# Nanobody replacements against methylated-DNA--[protein]-cysteine S-methyltransferase

Target, methylated-DNA--[protein]-cysteine S-methyltransferase from Planctomycetales (possibly one domain): MRQLELQQAVDDYFVTGILDWDLDRLDWQGISPFHRQVLLSCAKIPPGDTQTYGKLAATVGSPLAARAVGGAMANNRWPLVIPCHRVVGSNGKLTGYSGEGGVQTKRKLLDMERKLCKST

Starting nanobody, numbered sequentially along the chain: QVQLVESGGGLVQPGGRLRLSCAASGFTFNAADLQWYRQSPGTERELVAAIYTIGGGTDYGDSVKGRFTISRDNAKTTVYLEMNSLKPEDTATYYCSAFYRLKDYWGRGTQVTVSS

In silico complex, binder last:
Amino acid sequence: MRQLELQQAVDDYFVTGILDWDLDRLDWQGISPFHRQVLLSCAKIPPGDTQTYGKLAATVGSPLAARAVGGAMANNRWPLVIPCHRVVGSNGKLTGYSGEGGVQTKRKLLDMERKLCKST
Amino acid sequence: QVQLVESGGGLVQPGGRLRLSCAASGFTFNAADLQWYRQSPGTERELVAAIYTIGGGTDYGDSVKGRFTISRDNAKTTVYLEMNSLKPEDTATYYCSAFYRLKDYWGRGTQVTVSS
Repeated sequence: MRQLELQQAVDDYFVTGILDWDLDRLDWQGISPFHRQVLLSCAKIPPGDTQTYGKLAATVGSPLAARAVGGAMANNRWPLVIPCHRVVGSNGKLTGYSGEGGVQTKRKLLDMERKLCKST
Repeated sequence: QVQLVESGGGLVQPGGRLRLSCAASGFTFNAADLQWYRQSPGTERELVAAIYTIGGGTDYGDSVKGRFTISRDNAKTTVYLEMNSLKPEDTATYYCSAFYRLKDYWGRGTQVTVSS
């Protein structure tokens, strides 16, 4: 049941750019409070937008922690549900992706989301 | 089982045109982004064109912009590459690719040779 719901949500994301999933349904066991805070903040980045590691660090109250934010992104267990592909280097450089396919997958997801129309 | 089968490759003179087709099956075609890549011996595989589900958007490699057109037919589950004004440097094996549920799927490729 849950796996079929997620598959449909992913298919809908590829059509709309939007993946709507209840983050409280995720298994947060073994994830530090800091990593959880970072991942939840990451989840608020809209499709078609990006944020830098440094900006995200500032958003969670730890403005000098960009490298630690990178660690949280690298340990993201839920690509797409937590949209870590939307977090980029300060020069727009794609510096890593923990999901299958690495940086190339990150690039493809960002390219796809740039096609969004605002009046969806 | 995901399958991607390219066709339409061949030998053509400089300035000529070709149309590549890629018949797809085994996945929800309407929820996948489709691409054409190419590779010449001794080089890395490079993106030629992409077509997205979102907004019908497309992207092209710089060397083919204005000459190549990617399109898709969801009813026939087929993606196309129209290649015009072909140059010898377009000679390569062309691969159809699908990006579906975060995984890449590849066809076997079709050869395009542009030579006099």

Every structure and binding outcome here is a computational prediction, not a measurement.

## Step 1: G55L

Binder G55, in CDR2, only grazes target K115. Flagging G55L: probably far looser than the starting design, which remains the running best. The variant has no reliable binding geometry. Glycine permits backbone angles that leucine disfavors, so the replacement may strain the loop or crowd the target helix.

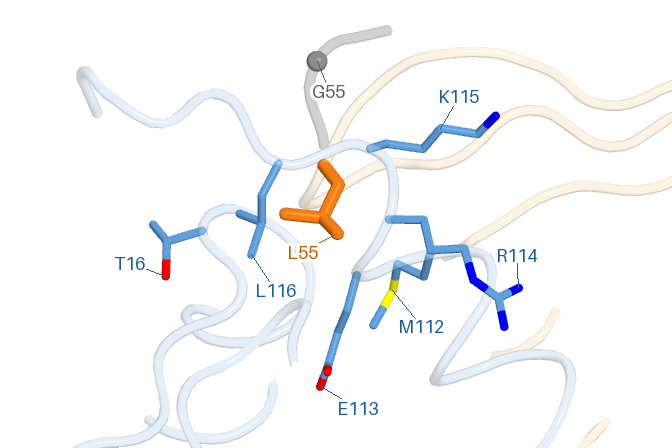
G55L laid onto the earlier pose near target M112, K115 and L116, with the old side chain gray, the new one orange and target residues blue. In every panel, a dashed line is a polar contact in that particular model; the text follows the consensus of the predictions, so the two can differ.

## Step 2: T53S

Binder T53, in CDR2, hydrogen-bonds to the backbone of target F14. T53S: a much worse binder in prediction, and not kept. No dependable complex emerges. Serine retains the hydroxyl, which suggests that threonine's methyl group matters too, perhaps by filling space or orienting the bond.

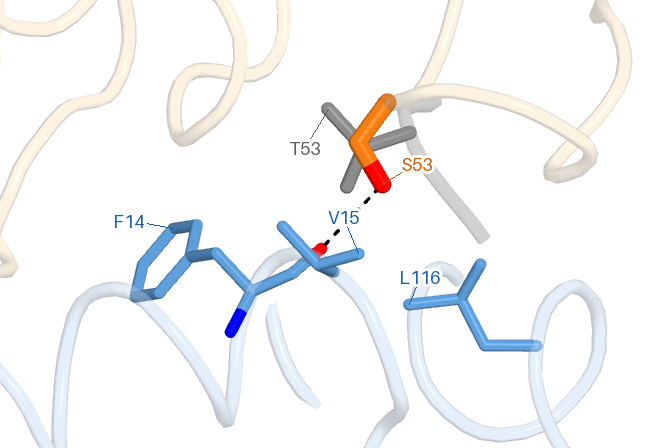
T53S beside target F14, V15 and L116.

## Step 3: T28K/Y52W

Binder T28, in CDR1, brushes target D11, while Y52, in CDR2, rests against target D111, M112 and K115. Entry for T28K/Y52W. Predicted verdict: severely impaired, so both are dropped. The nanobody's placement becomes uncertain. Tryptophan may be too broad for the tyrosine's site, but its effect cannot be separated from that of the lysine.

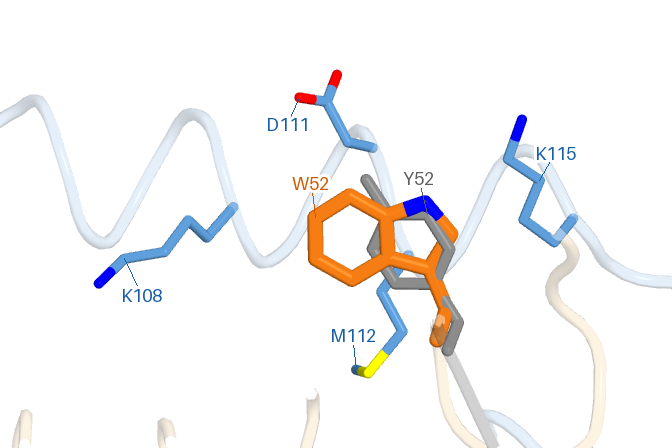
Y52W laid onto the earlier pose near target D111, M112 and K115.

## Step 4: Y52K

This replacement changes only binder Y52, the ring lying against target D111, M112 and K115. Flagging Y52K: probably much looser than the running best, which stands. No convincing docked arrangement is found. Lysine could in principle pair with D111, but it gives up a flat packing surface and brings positive charge near K115, both plausible costs.

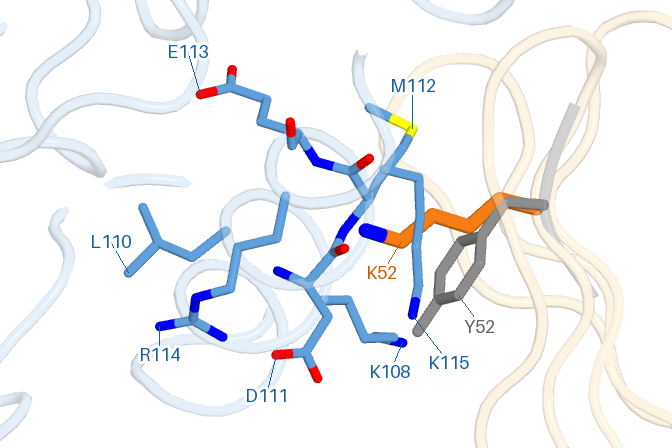
Y52K laid onto the earlier pose near target K108, D111, M112 and K115.

## Step 5: D33N

Binder D33, in CDR1, sits against target F14 and M112. D33N: a better binder by prediction, and the new running best.

N33 keeps the contact with M112, though not with F14. CDR2 also shifts: binder T53 gains packing with target F14 and V15, Y52 loses target D111, and I54 loses target T16 and M112. Asparagine is about the size of aspartate but neutral, so the likely benefit is removing a charge from nonpolar surroundings.

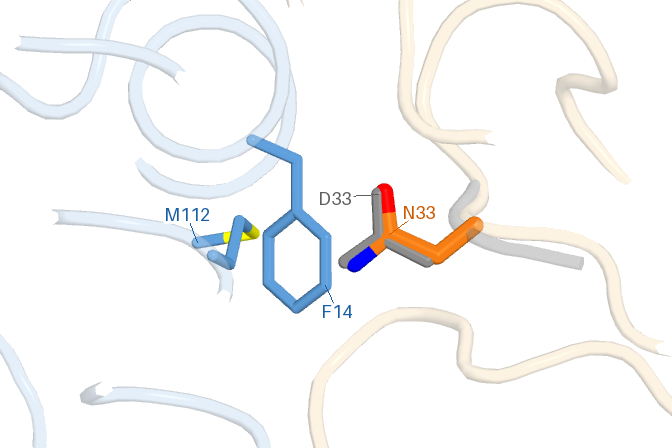
D33N beside target F14 and M112.

## Step 6: A31W

Binder A31, in CDR1, touches the helical target residue D11. Entry for A31W. Predicted verdict: heavily impaired, and discarded. The complex no longer has a well-defined arrangement. An indole ring probably needs more room than this position offers.

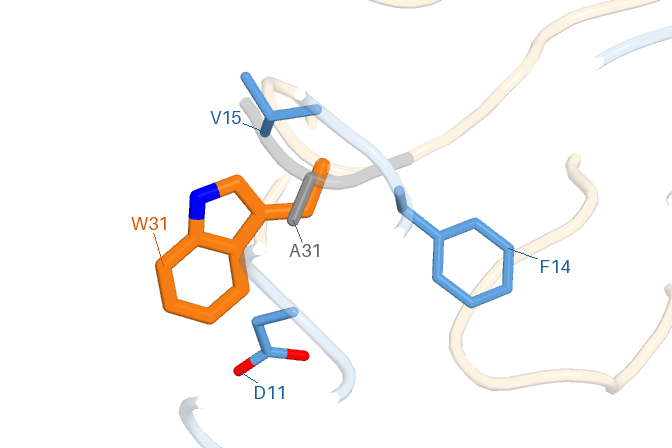
A31W beside target D11, F14 and V15.

## Step 7: T53W

Binder T53 now leans on target F14 and V15 while keeping its hydrogen bond to the F14 backbone. Flagging T53W: probably far looser than the running best, and not adopted. The binding geometry is unresolved. Tryptophan removes the hydroxyl and adds considerable bulk. Together with the serine result, this suggests a site closely matched to threonine's size and chemistry.

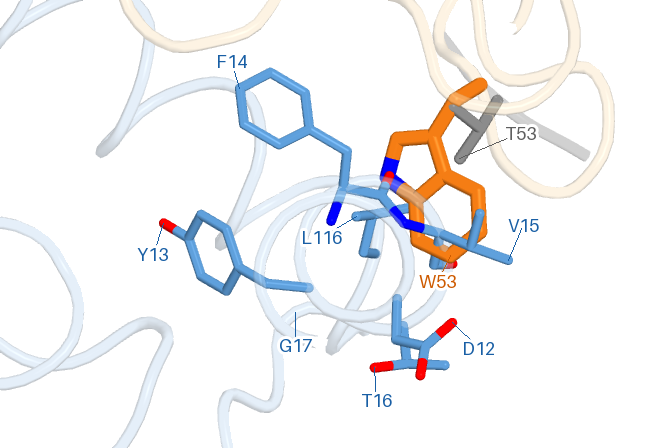
T53W laid onto the earlier pose near target F14, V15 and T16.

## Step 8: N33K

Binder N33 lies against target M112. N33K: a far worse binder in prediction, so asparagine stays. No trustworthy complex results. Lysine returns a charge to this nonpolar patch, on a longer side chain. The position appears to prefer a compact, neutral residue to a charge of either sign.

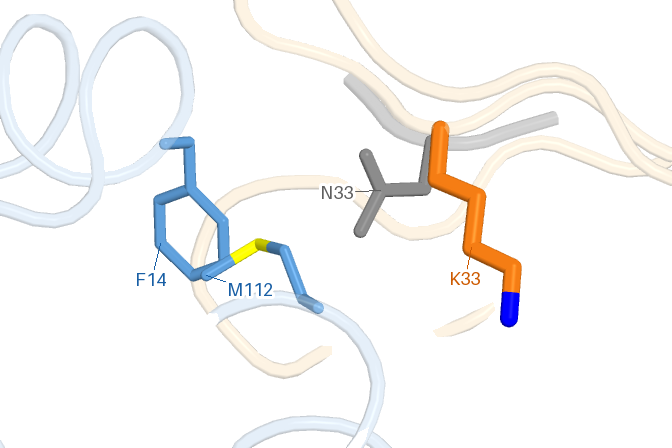
N33K beside target F14 and M112.

## Step 9: A31V

Binder A31 meets target D11 with its lone methyl group. Entry for A31V. Predicted verdict: improved, and carried forward alongside D33N.

V31 retains D11 and also reaches target V15, while binder T53 loses its packing with target F14. A small branched hydrocarbon likely fills the space beside V15 without the crowding expected of tryptophan.

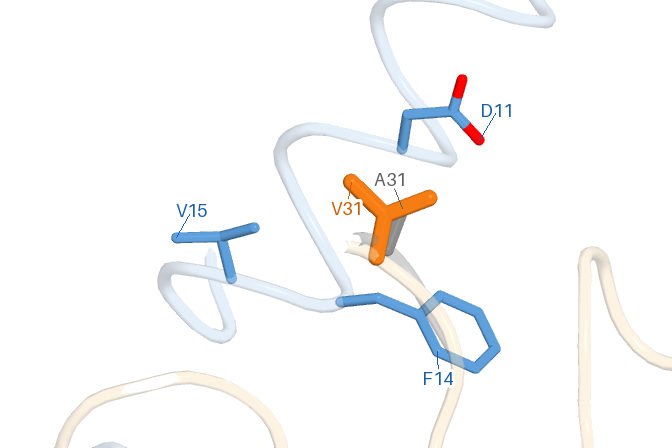
A31V beside target D11, F14 and V15.

## Step 10: G56W

Binder G56, in CDR2, makes only glancing contact with target K115 and L116. Flagging G56W: probably much looser than the running best, and set aside. The variant cannot be placed with confidence. As at position 55, the loop may depend on glycine's flexibility or have little room for a large side chain.

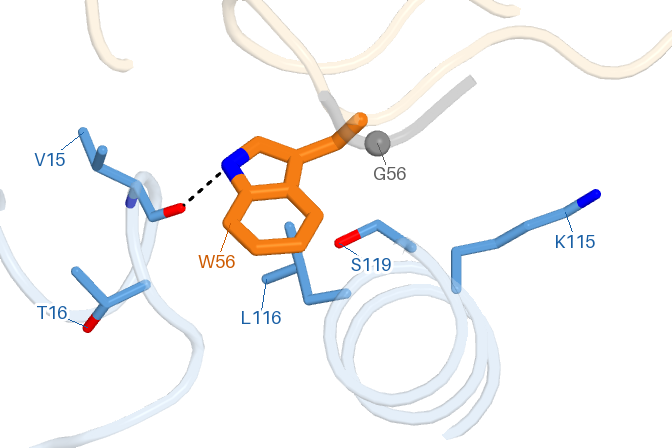
G56W near target V15, K115 and L116.

## Step 11: Y52L/D104S

Binder Y52 lies along target M112 and K115, and binder D104, in CDR3, forms a salt bridge with target K108. Y52L/D104S: a much worse binder by prediction, and neither is kept. No clear binding mode appears. The pair removes an aromatic ring and a charged partner for K108 at once, and either loss could contribute.

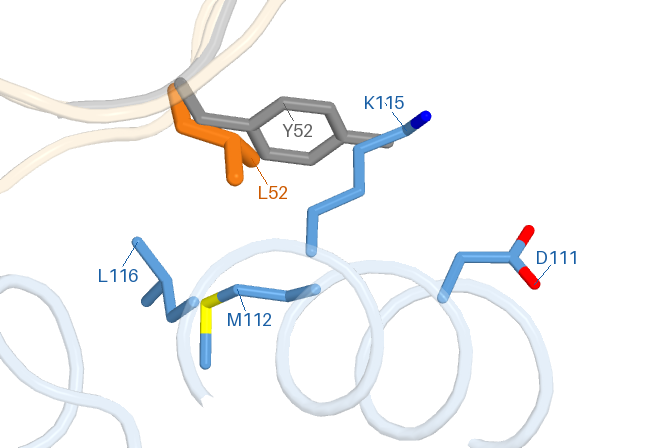
Y52L near target D111, M112, K115 and L116.

## Step 12: F99I/Y100G

In CDR3, binder F99 nestles among target F14, T105, K108 and L109, while Y100 just skims target D11. Entry for F99I/Y100G. Predicted verdict: severely impaired, leaving the running best unchanged. The docking is uncertain. Isoleucine may fill the ring's space poorly, and glycine may make CDR3 too flexible, but neither effect is isolated.

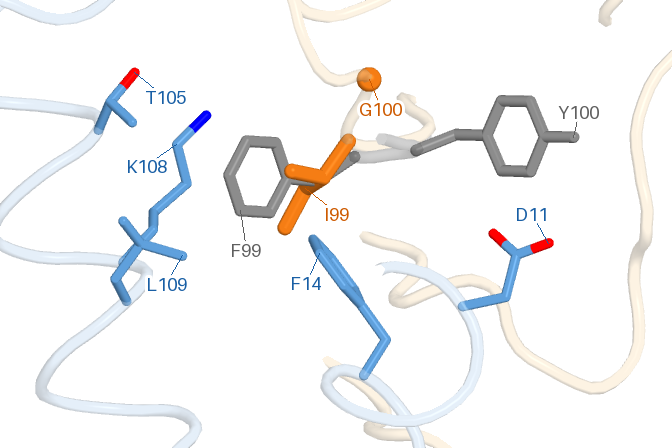
F99I/Y100G laid onto the earlier pose near target D11, F14, T105, K108 and L109.

## Step 13: N33G/L102S

In the current model, binder N33 touches target F14, and L102, in CDR3, contacts target F14, L80 and L109. Flagging N33G/L102S: probably far looser than the running best, so both are dropped. No credible complex is obtained. Both replacements remove bulk around F14, and serine also puts a hydroxyl among hydrophobic residues. Either could undermine the packing.

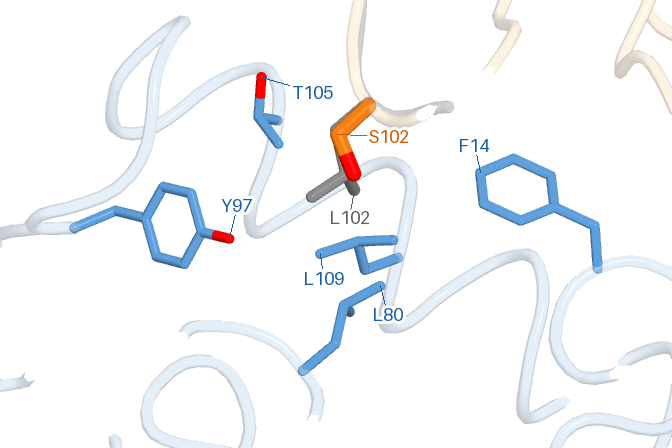
L102S laid onto the earlier pose near target F14, L80 and L109.

## Step 14: G56K/F99L

Binder G56 lightly touches target K115 and L116, and F99 fills the space between target F14, T105, K108 and L109. G56K/F99L: a far worse binder in prediction, and not retained. Its position on the target is poorly determined. Lysine may disturb CDR2 or repel K115, while leucine lacks phenylalanine's broad face. Their shares of the loss are unknown.

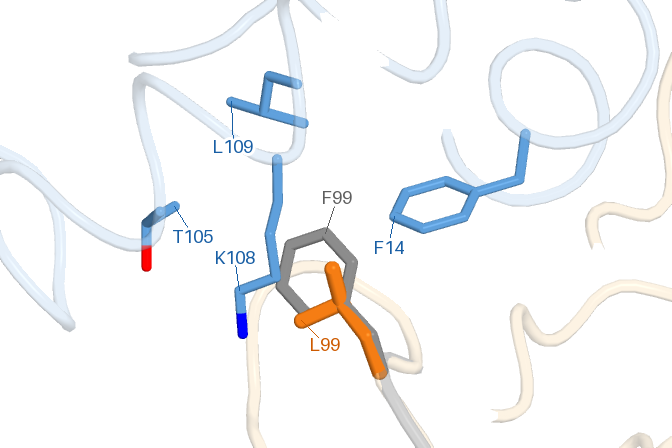
F99L laid onto the earlier pose near target F14, T105, K108 and L109.

## Step 15: F99I/L102V

Binder F99 and L102 both contact target F14 and L109, with F99 extending to T105 and K108, and L102 to L80. Entry for F99I/L102V. Predicted verdict: heavily impaired, and discarded. Again there is no reliable bound geometry. Both new residues are hydrophobic, but they are smaller and branch closer to the backbone, suggesting that this patch needs reach and shape as well as nonpolar character.

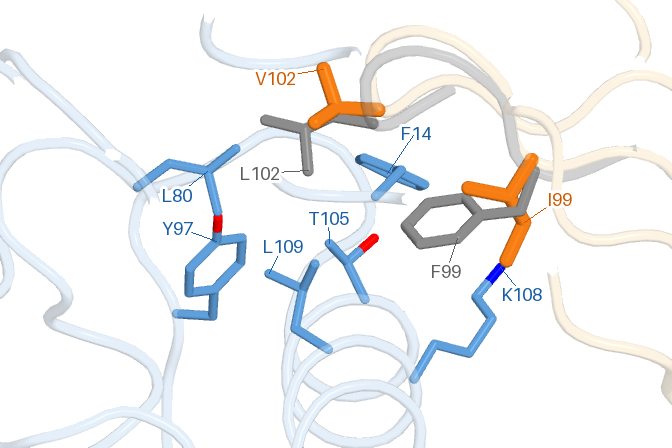
F99I/L102V laid onto the earlier pose near target F14, L80, T105 and L109.

## Step 16: N33V/D104W

Binder N33 rests against target F14, and binder D104 holds its salt bridge to target K108. Flagging N33V/D104W: probably tighter than the running best, which it replaces, with V31 retained.

V33 only grazes target F14, K108 and M112. W104 gives up the salt bridge but lies against target Q104 and K108, hydrogen-bonds to T105, and makes a backbone hydrogen bond with E100. Elsewhere, binder Q35 gains a hydrogen bond to K108, and L102 reaches target P79.

The indole plausibly covers the hydrocarbon stretches of Q104 and K108, while Q35 supplies a new polar partner for the lysine. Most new contacts surround W104, but without single replacements the gain belongs to the pair.

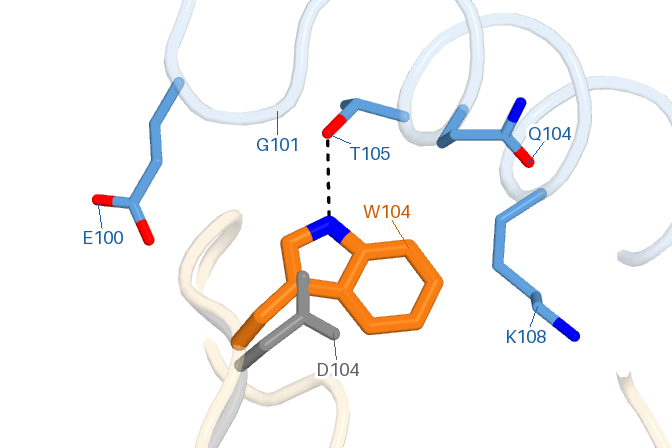
D104W beside target E100, Q104, T105 and K108.

## Step 17: Y52L

Binder Y52 still lies against target M112 and K115. Y52L, this time alone: a much worse binder by prediction, so tyrosine stays.

L52 contacts M112 and K115 and adds L116, but the salt bridge between binder D59 and target K115 disappears. The tyrosine may help hold K115 where D59 can reach it. Reaching another hydrophobic residue does not appear to make up for what is lost.

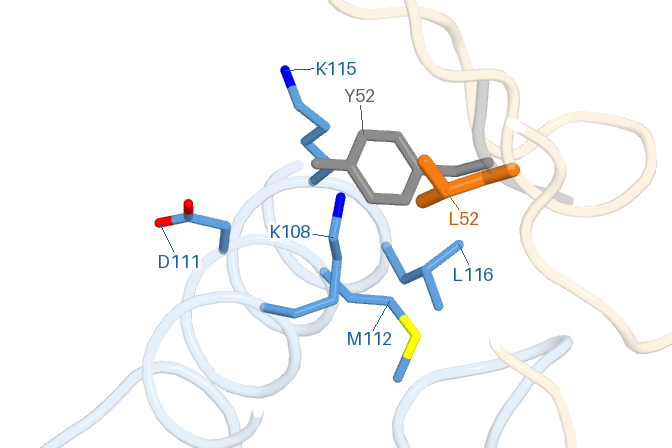
Y52L near target M112, K115 and L116.

## Step 18: V31N/W104D

Binder V31 contacts target D11 and V15. Binder W104 covers target Q104 and K108 and hydrogen-bonds with E100 and T105. Entry for V31N/W104D. Predicted verdict: severely impaired, and neither is kept.

N31 makes only faint contact with target D11, F14 and V15. D104 restores the K108 salt bridge, but the tryptophan's other contacts vanish, as do the bond from binder Q35 to K108 and the contact of L102 with target P79. L102 regains target F14, and binder D59 is no longer close to the like-charged target D111. These gains apparently do not offset the lost interactions, though the cost cannot be divided between the replacements.

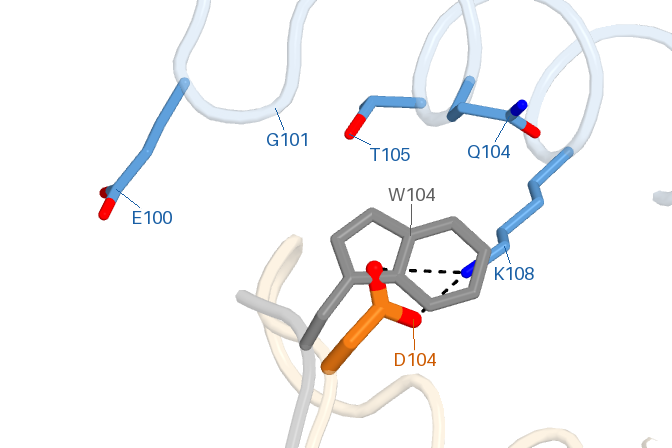
W104D beside target E100, Q104, T105 and K108.

## The resulting design

The overall best comes from step 16 and differs from the start by A31V, D33V and D104W. It is predicted to bind far better than the starting nanobody, with a confidently modelled interface.

Final sequence: QVQLVESGGGLVQPGGRLRLSCAASGFTFNVAVLQWYRQSPGTERELVAAIYTIGGGTDYGDSVKGRFTISRDNAKTTVYLEMNSLKPEDTATYYCSAFYRLKWYWGRGTQVTVSS

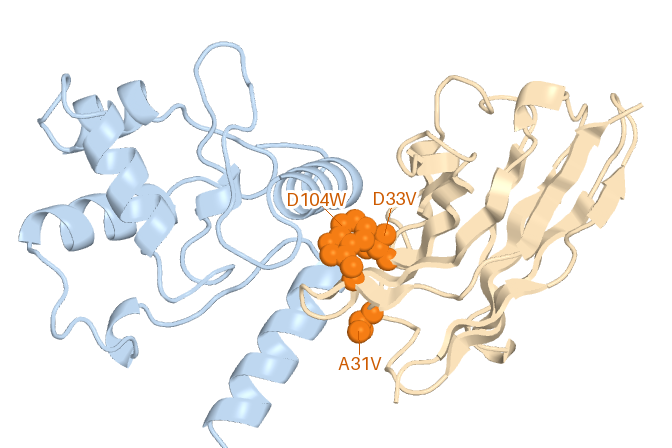
The whole final complex, with the target pale blue, the binder pale orange and the side chains that differ from the start as orange spheres.

## What this target wants from a binder

The predictions favor full-sized hydrophobic side chains in CDR3. Binder F99 sits among target F14, T105, K108 and L109, and L102 bridges P79, L80 and L109. Every variant that shrinks either fares much worse, although each carries a second replacement. At binder 104, the favored design uses tryptophan in place of a salt-bridging aspartate, with Q35 hydrogen-bonding to target K108. Binder R101, never varied, forms a salt bridge with target D11 and a hydrogen bond with Q7, while K103 touches target E100.

In CDR1, the predictions favor compact, uncharged residues. Valine at binder 31 reaches target V15, whereas tryptophan seems too large. At 33, near target F14 and M112, asparagine improves on aspartate, and valine is favored in combination with W104. Lysine there is best avoided.

In CDR2, they favor the starting residues: Y52 against target M112 and K115, T53 bonded to the F14 backbone, and glycines at 55 and 56. Target K115 is also held by the backbone of binder T58 and a salt bridge from D59. The models argue against adding bulk at the glycines, making T53 smaller or larger, and exchanging Y52 for lysine or leucine.